# Side-chain substitutions in a minibinder against a Paenibacillus tyrfis FHA domain-containing protein

The site on this target, an FHA domain-containing protein from Paenibacillus tyrfis, poses a mixed chemical problem. Its strands and an adjoining loop expose tryptophan, leucine and isoleucine beside charged side chains and backbone polar groups, so a binder must cover nonpolar surface without stranding the polar atoms nearby.

Every structure and effect described here comes from comparing computed models, and none is measured.

Target sequence: MLLLKGDHIRLKDGRAVEVLDTWGIARCHAKVSFDDGSIALIISERDVAALISRPALERKKWGGGKRVN

Starting binder, a helical design of 92 residues: SSEEEEEEELEEEAEKLKKELKAMAREGLEIIDEKGEKGSPSFVETVREFLEEVLDEEEFEAIGNARLLLEKLKSLKNFAKDVIEMLKKELS

A model of the two together, with the target as the first chain:
Amino acid sequence: MLLLKGDHIRLKDGRAVEVLDTWGIARCHAKVSFDDGSIALIISERDVAALISRPALERKKWGGGKRVN
Amino acid sequence: SSEEEEEEELEEEAEKLKKELKAMAREGLEIIDEKGEKGSPSFVETVREFLEEVLDEEEFEAIGNARLLLEKLKSLKNFAKDVIEMLKKELS
């Protein structure tokens, strides 16, 4: 699965994480953070069970131009 | 032509980055060989797989566009720096 910065995902071991950064060609590697602040490296195709939410997609739904306070 | 000169410059820059990245990957693999037992087996093995992919020229050869390749290599340099810092923290 393609991962983006800011994605909230569930790993196959059941833990929820936030995607901090990604890189890949054949496989998507991701630096992720757990709720306790610890950080790990995962491989999307091996380790991800589901996408929980994608804030980047939600920002696109808001549409153009408006500045945030 | 200027288009041919631009492509040559991009290819030269990409080769420099590949050499830097391979050096970073070899450094990381040496750290794993020396201290890997100190870290979580799952984390250390995942980092090893990542660094071995950085050394695998066939993946970069799949990108035929020099400009796209250069963009991928620049982002890889940033990502790999973070991974190596994580590795050093885990194995310190």
């Amino acid at each position: 699965m393609l991962l983006l910065k800011g994605d909230h995902i569930r790993l196959k071991d059941g833990r929820a994480v936030e995607v901090l950064d990604t890189w890949g060609i054949a496989r998507c590697h991701a630096k992720v953070s757990f709720d306790d602040g610890s950080i790990a490296l995962i491989i999307s195709e091996r380790d991800v069970a589901a996408l929980i939410s994608r804030p980047a997609l939600e920002r696109k739904k808001w549409g153009g131009g408006k500045r945030v306070n | 032509s200027s288009e041919e000169e631009e492509e040559e410059e991009l290819e030269e820059e990409a080769e420099k980055l590949k050499k830097e990245l391979k050096a970073m990957a070899r450094e990381g693999l040496e750290i794993i060989d020396e201290k890997g037992e100190k870290g979580s087996p799952s984390f250390v093995e995942t980092v090893r797989e990542f660094l071995e992919e950085v050394l695998d020229e066939e993946e970069f050869e799949a990108i035929g566009n020099a400009r796209l390749l250069l963009e991928k290599l620049k982002s890889l340099k940033n990502f790999a720096k973070d991974v190596i810092e994580m590795l050093k923290k885990e194995l310190s």

Substitutions always refer to the binder. Each trial modifies the current lead, initially the starting design, and is compared with it.

## Trial 1: E49W, F60L, L76E

Checked in silico, E49W with F60L and L76E looks like a major downgrade, with no reliable binding pose. In the lead, binder E49 forms salt bridges with target R27 and R46, while binder F60 and L76 lie against target W23. Removing a paired charge and placing another beside the indole could both be costly, but their effects cannot be separated.

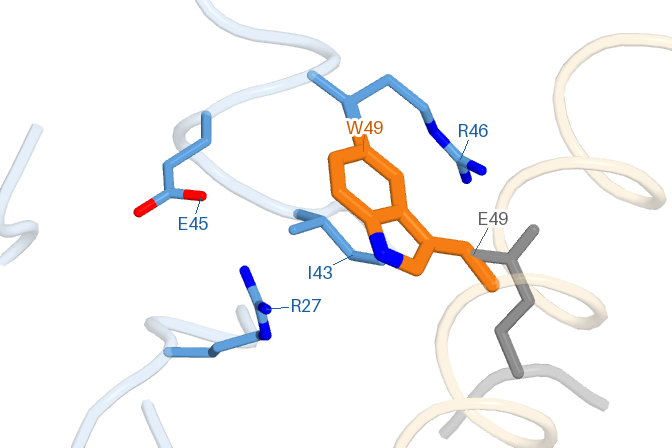
E49W is shown near target R27, I43, E45 and R46, with the old side chain gray, the new one orange and target residues blue. Here and below, any dashes link polar atoms that lie close in one sampled model; the description keeps to bonds found in a majority of the models.

## Trial 2: E59V

The E59V variant is predicted to bind more tightly and becomes the current lead. The helix 3 glutamate only grazes target I25 and A26, whereas valine rests against I25. A nonpolar side chain probably suits this exposed isoleucine better than a carboxylate. Binder E49 also gains contact with target I43, and binder F50 with target W23.

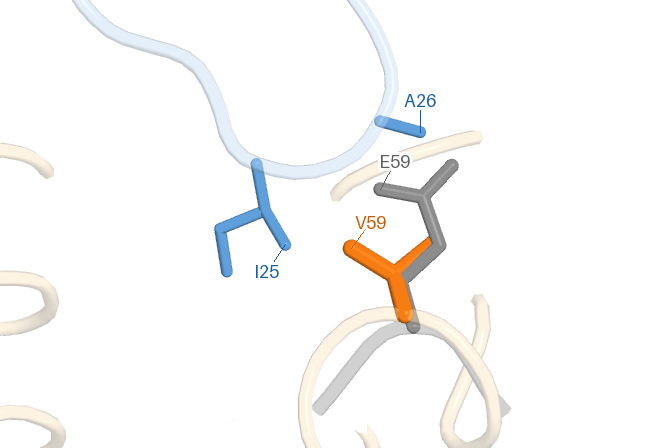
E59V is shown with target I25 and A26.

## Trial 3: E15A, L76A, F79M

Benchmarked against the current lead, the E15A, L76A, F79M variant ranks lower for predicted binding. Binder position 15 has no stable target contact, and A76 still touches target W23. Binder F79 spans target D21, T22, W23, H29, A30 and L41, but methionine reaches only D21 through W23, and binder M86 loses target K31. Reduced coverage is a plausible cause, though not an isolated one.

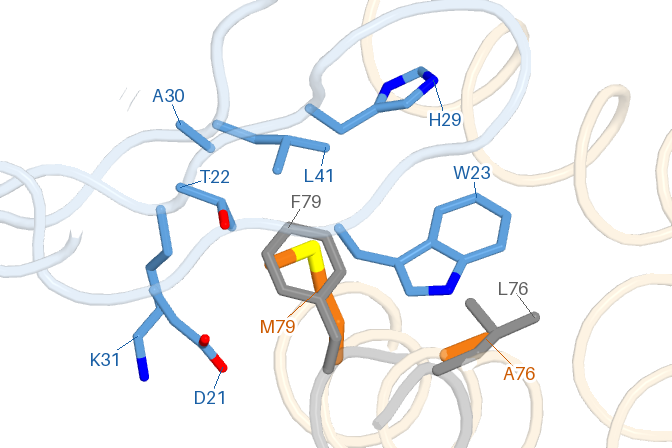
F79M and L76A are shown with target D21, T22, W23, H29, A30, K31 and L41.

## Trial 4: F43G, E49N, F50H, F79V

In silico, F43G with E49N, F50H and F79V looks like a severe downgrade and yields no credible complex. Binder F43 only brushes target L41, but the other changes remove the charge of binder E49, make binder position 50 more polar beside target W23, H29 and L41, and replace the broad F79 ring. Any of these may contribute.

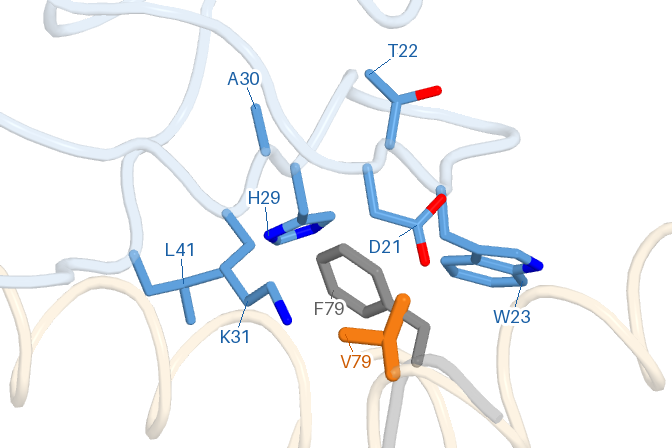
F79V, laid onto the earlier design's pose, is shown with target D21, T22, W23, H29, A30, K31 and L41.

## Trial 5: T46N

The T46N variant is predicted to bind about as tightly as the current lead, which stays in place. Binder T46, in helix 2, contacts target L41, I42, I43 and R46 and hydrogen-bonds to R46. Asparagine instead hydrogen-bonds to the backbone of target L41, apparently an even trade.

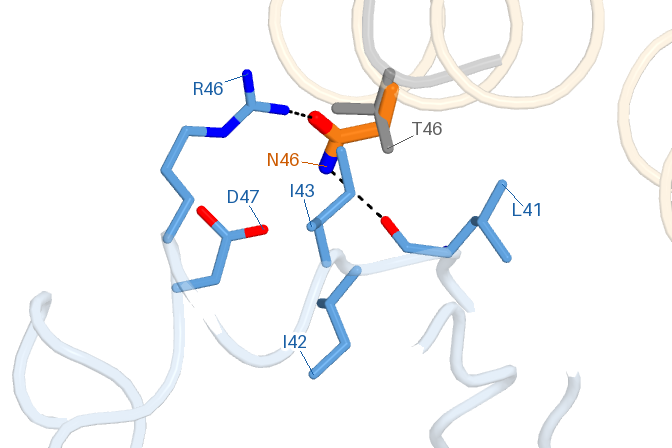
T46N is shown with target L41, I42, I43, R46 and D47.

## Trial 6: K72L

Against the current lead, K72L ranks far lower for predicted binding, and its pose is uncertain. Binder K72, in helix 4, hydrogen-bonds through its backbone to target W23 and through its side chain to the backbone of target G24. Leucine cannot supply the side-chain bond, suggesting that this loop needs a polar partner.

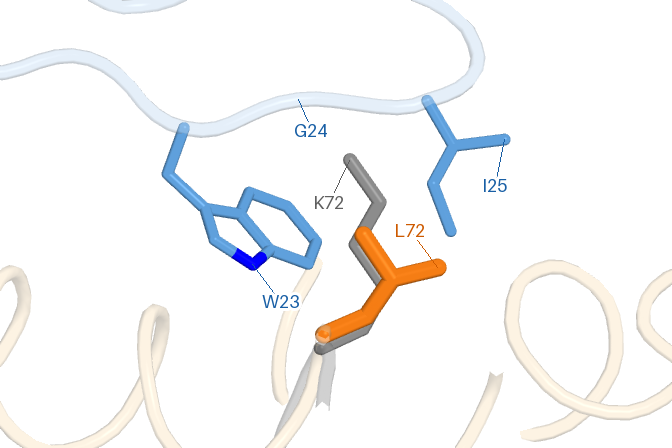
K72L is shown with target W23, G24 and I25.

## Trial 7: K72S

Checked computationally, K72S looks like a downgrade. Serine loses the lysine's hydrogen bonds and makes only glancing contact with target W23, which also loses contact with binder F60. Polarity alone seems insufficient, and reach probably matters too.

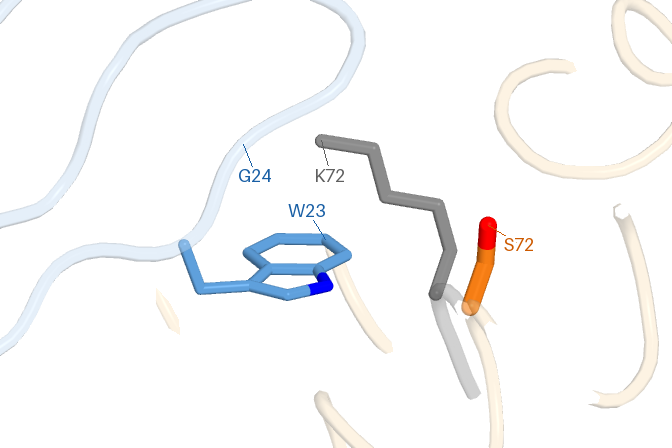
K72S is shown with target W23 and G24.

## Trial 8: T46R, V47T, F50E, D82A

The T46R, V47T, F50E, D82A variant is predicted to bind much less tightly, with no dependable pose. It places a binder arginine near target R46, a carboxylate where binder F50 covers nonpolar surface, and a hydroxyl at binder position 47 near target L41. D82A removes a salt bridge with target K31, along with a like-charge approach to target D21. No single cause can be assigned.

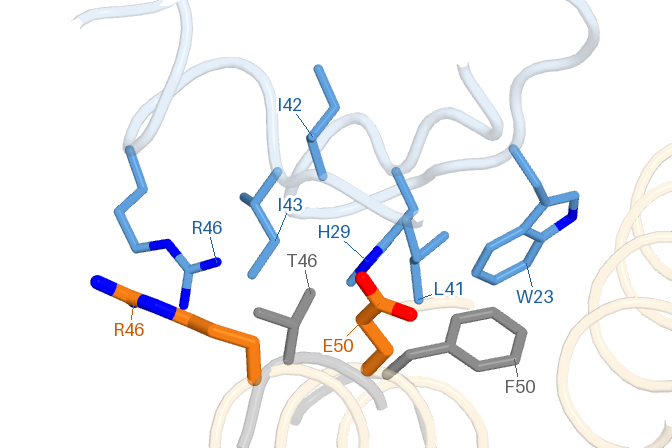
T46R and F50E, laid onto the earlier design's pose, are shown with target W23, H29, L41, I42, I43 and R46.

## Trial 9: T46Q, V47F, S75L, F79N

Relative to the current lead, T46Q with V47F, S75L and F79N ranks far lower for predicted binding and finds no settled orientation. Binder V47 and S75 make only marginal contact with target L41 and W23, respectively. Enlarging them and position 46 may crowd the interface, while asparagine is unlikely to replace the flat nonpolar face of binder F79.

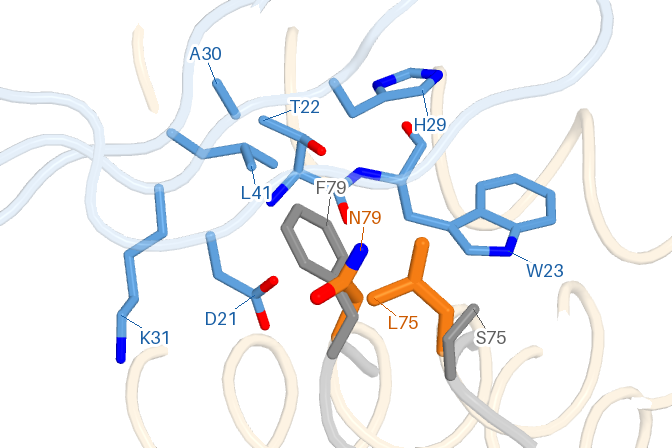
F79N and S75L, laid onto the earlier design's pose, are shown with target D21, T22, W23, H29, A30, K31 and L41.

## Trial 10: V83L

In silico, V83L looks like a large downgrade, leaving no trustworthy pose. Binder V83, in helix 4, sits against target L41. Leucine is also nonpolar but is longer and branches differently, so the likely problem is fit in a confined space.

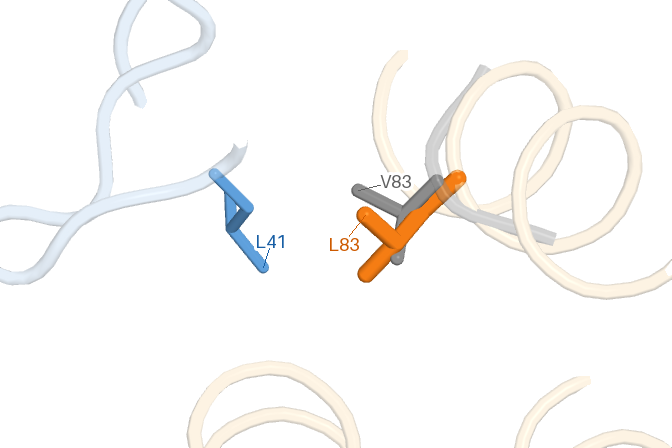
V83L, laid onto the earlier design's pose, is shown with target L41.

## Trial 11: T46M

The T46M variant is expected to bind less tightly than the current lead. Methionine still touches target L41, I42 and I43 but loses the hydrogen bond to target R46, and binder F50 and M86 both lose target L41. Given the neutral result for asparagine, this position appears to prefer a compact hydrogen-bonding group.

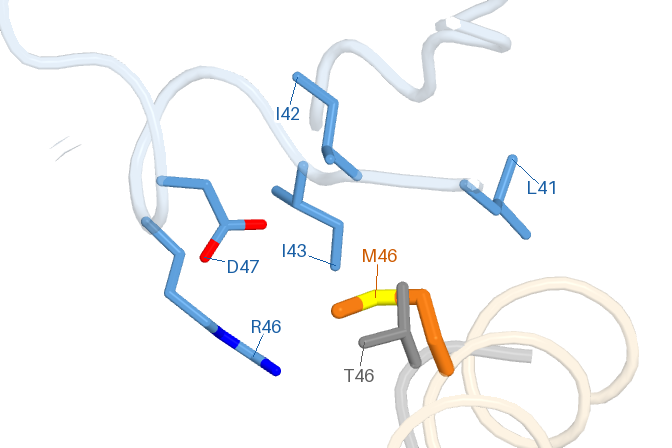
T46M is shown with target L41, I42, I43, R46 and D47.

## Trial 12: V59M, F60Y, I63M, M86F

Benchmarked against the current lead, the V59M, F60Y, I63M, M86F variant ranks far lower for predicted binding and cannot be placed reliably. In the lead, binder V59, F60 and I63 surround target I25, and binder M86 lies across target K31, I39, A40 and L41. The replacements remain largely nonpolar, so their combined change in shape may be responsible.

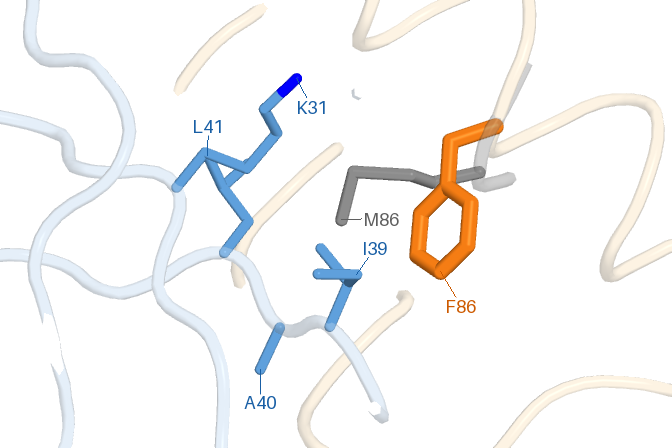
M86F is shown with target K31, I39, A40 and L41.

## Trial 13: E15A, T46N, K72Q, L76A

Checked in silico, E15A with T46N, K72Q and L76A looks like an upgrade, and this variant becomes the current lead. Binder N46 hydrogen-bonds to the backbone of target L41 and now also to target R46 and D47. Binder Q72 keeps the backbone bond to target W23 and exchanges the lysine's bond to target G24 for another to W23. Binder A76 still touches that tryptophan, and A15 has no stable contact.

Elsewhere, binder V47 meets target L41, and binder E53 gains contact with target W23 and a hydrogen bond to the target I25 backbone. The richer polar network may explain the gain, but credit belongs to the combination, since T46N alone is neutral. The presence of E15A and L76A here also points toward F79M as the liability in trial 3.

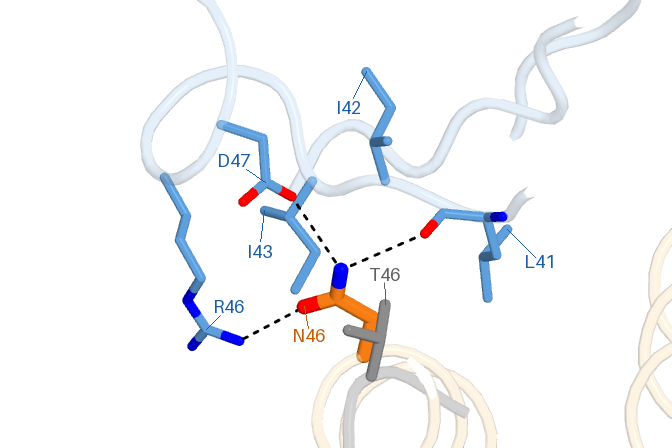
T46N is shown with target L41, I42, I43, R46 and D47.

## Trial 14: E45S, E49D, Q72D, F79M

The E45S, E49D, Q72D, F79M variant is predicted to bind less tightly. Binder S45 replaces a salt bridge to target R46 with a hydrogen bond, while binder D49 preserves the salt bridges to target R27 and R46. Binder D72 still hydrogen-bonds to target W23 but loses the backbone bond, and binder M79 again misses target H29, A30 and L41. Several of these losses could add up.

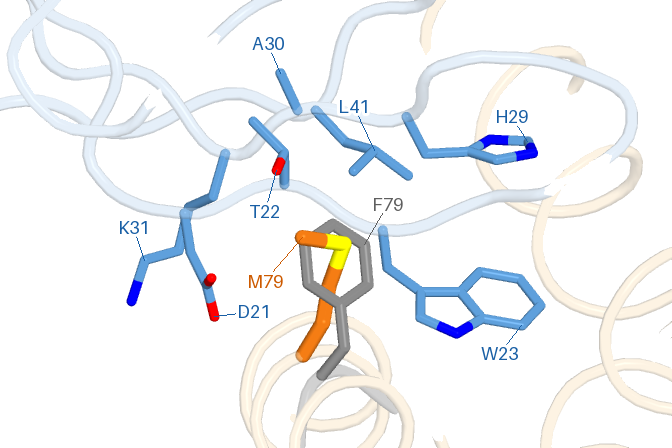
F79M is shown with target D21, T22, W23, H29, A30, K31 and L41.

## Trial 15: F79A

Against the current lead, F79A ranks far lower for predicted binding, with no convincing pose. This substitution isolates the binder's phenyl ring, which bridges target W23 and L41 across H29 and A30. A methyl group cannot cover that surface, supporting the inference that the ring anchors helix 4.

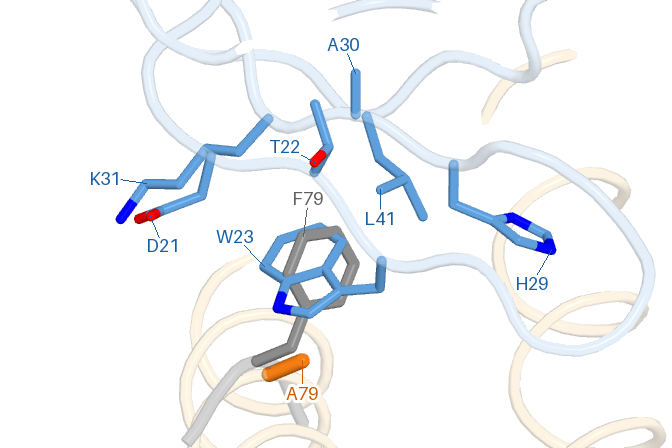
F79A is shown with target D21, T22, W23, H29, A30, K31 and L41.

## Trial 16: E9R, E27Y, N65S

In silico, E9R with E27Y and N65S looks like an upgrade and becomes the current lead. Binder positions 9 and 27 lie in helix 1 and position 65 in a loop. None touches the target consistently before or after, so contacts do not explain the result.

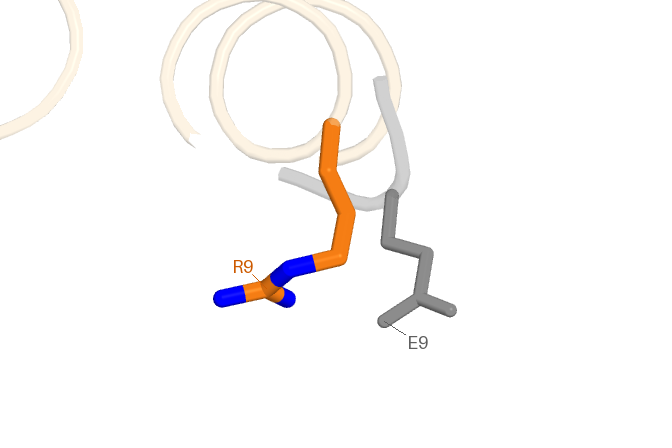
E9R is shown, with no target residue close enough to be drawn.

## Trial 17: E45S, E57P, F79M

The E45S, E57P, F79M variant is expected to bind less tightly. Binder S45 turns a marginal contact with target R46 into a hydrogen bond, and position 57 stays off the interface, although proline could disturb helix 3. Binder M79 again covers only target D21 through W23, and binder V47 loses target L41. This recurring footprint implicates F79M without isolating it.

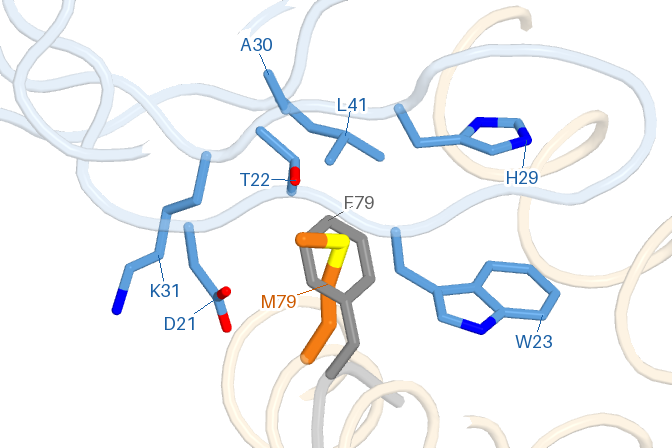
F79M is shown with target D21, T22, W23, H29, A30, K31 and L41.

## Trial 18: E45R, Q72E, S75K, F79W

Compared with the current lead, the E45R, Q72E, S75K, F79W variant ranks far lower for predicted binding. Binder W79 keeps the phenylalanine's contacts, reaches target K31 and hydrogen-bonds to target D21, while binder K75 leans on target W23. Binder R45 pairs with target D47 but approaches the like-charged target R46, and binder E72 loses the backbone bond to target W23. Binder V47 and M86 lose target L41 and K31, respectively. Repulsion and crowding may outweigh the added contacts.

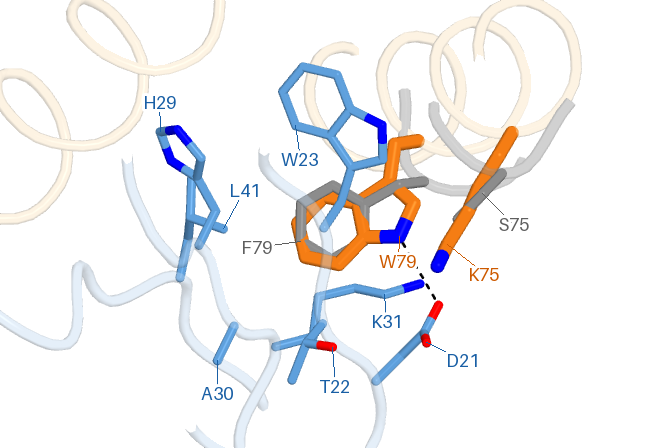
F79W and S75K are shown with target D21, T22, W23, H29, A30, K31 and L41.

## Trial 19: E53L, F60M, A76G, D82E

Checked computationally, E53L with F60M, A76G and D82E looks like a major downgrade, without a well-defined pose. In the lead, binder E53 hydrogen-bonds to target H29 and the backbone of target I25, A26 and R27, which a leucine side chain cannot do. F60M and A76G also reduce cover for target W23, and D82E lengthens the partner of target K31. The individual costs are unresolved.

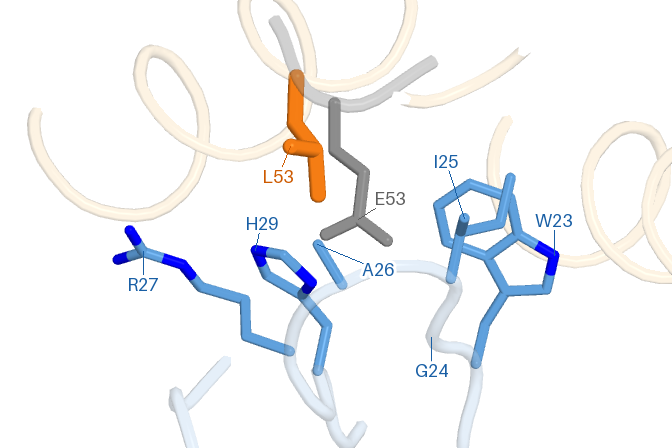
E53L is shown with target W23, G24, I25, A26, R27 and H29.

## The final design

The best design overall is the trial 16 variant, carrying E9R, E15A, E27Y, T46N, E59V, N65S, K72Q and L76A. It ranks far above the start for predicted binding, and its interface is modelled with confidence.

Final sequence: SSEEEEEERLEEEAAKLKKELKAMARYGLEIIDEKGEKGSPSFVENVREFLEEVLDEEVFEAIGSARLLLEQLKSAKNFAKDVIEMLKKELS

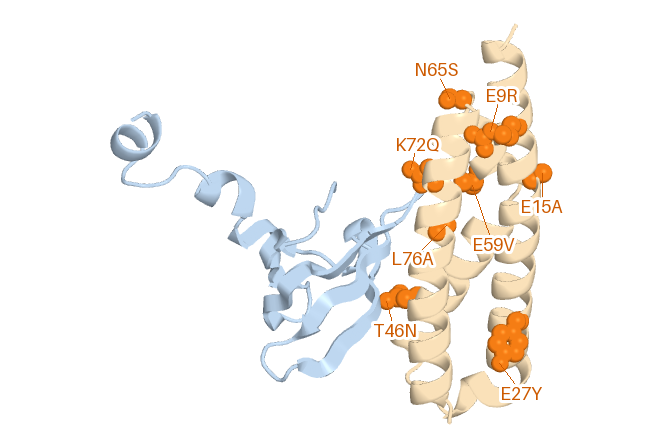
The whole final complex is shown with the target pale blue, the binder pale orange and side chains that differ from the start as orange spheres.

## What the target wants from a binder

The predictions favor closely fitted nonpolar cover over target W23, I25 and L41. Binder F79 spans the strands, where every variant with a replacement fares worse, although only alanine is tested alone. Binder V83 suits target L41, and binder V59 suits target I25. Binder F50, F60 and M86 complete this surface, with support only from contacts and combined substitutions.

Around that surface, the models favor polar groups of suitable reach: threonine or asparagine at binder position 46, and lysine or glutamine at 72. The final design also keeps binder E49 between target R27 and R46, binder E53 against the target loop backbone, and binder D82 beside target K31, although none is tested alone.

The predictions argue against shrinking binder position 79, lengthening 83, or placing methionine at 46 or leucine or serine at 72. More tentatively, they discourage positive charge near target R46 and the removal of carboxylates that already have partners.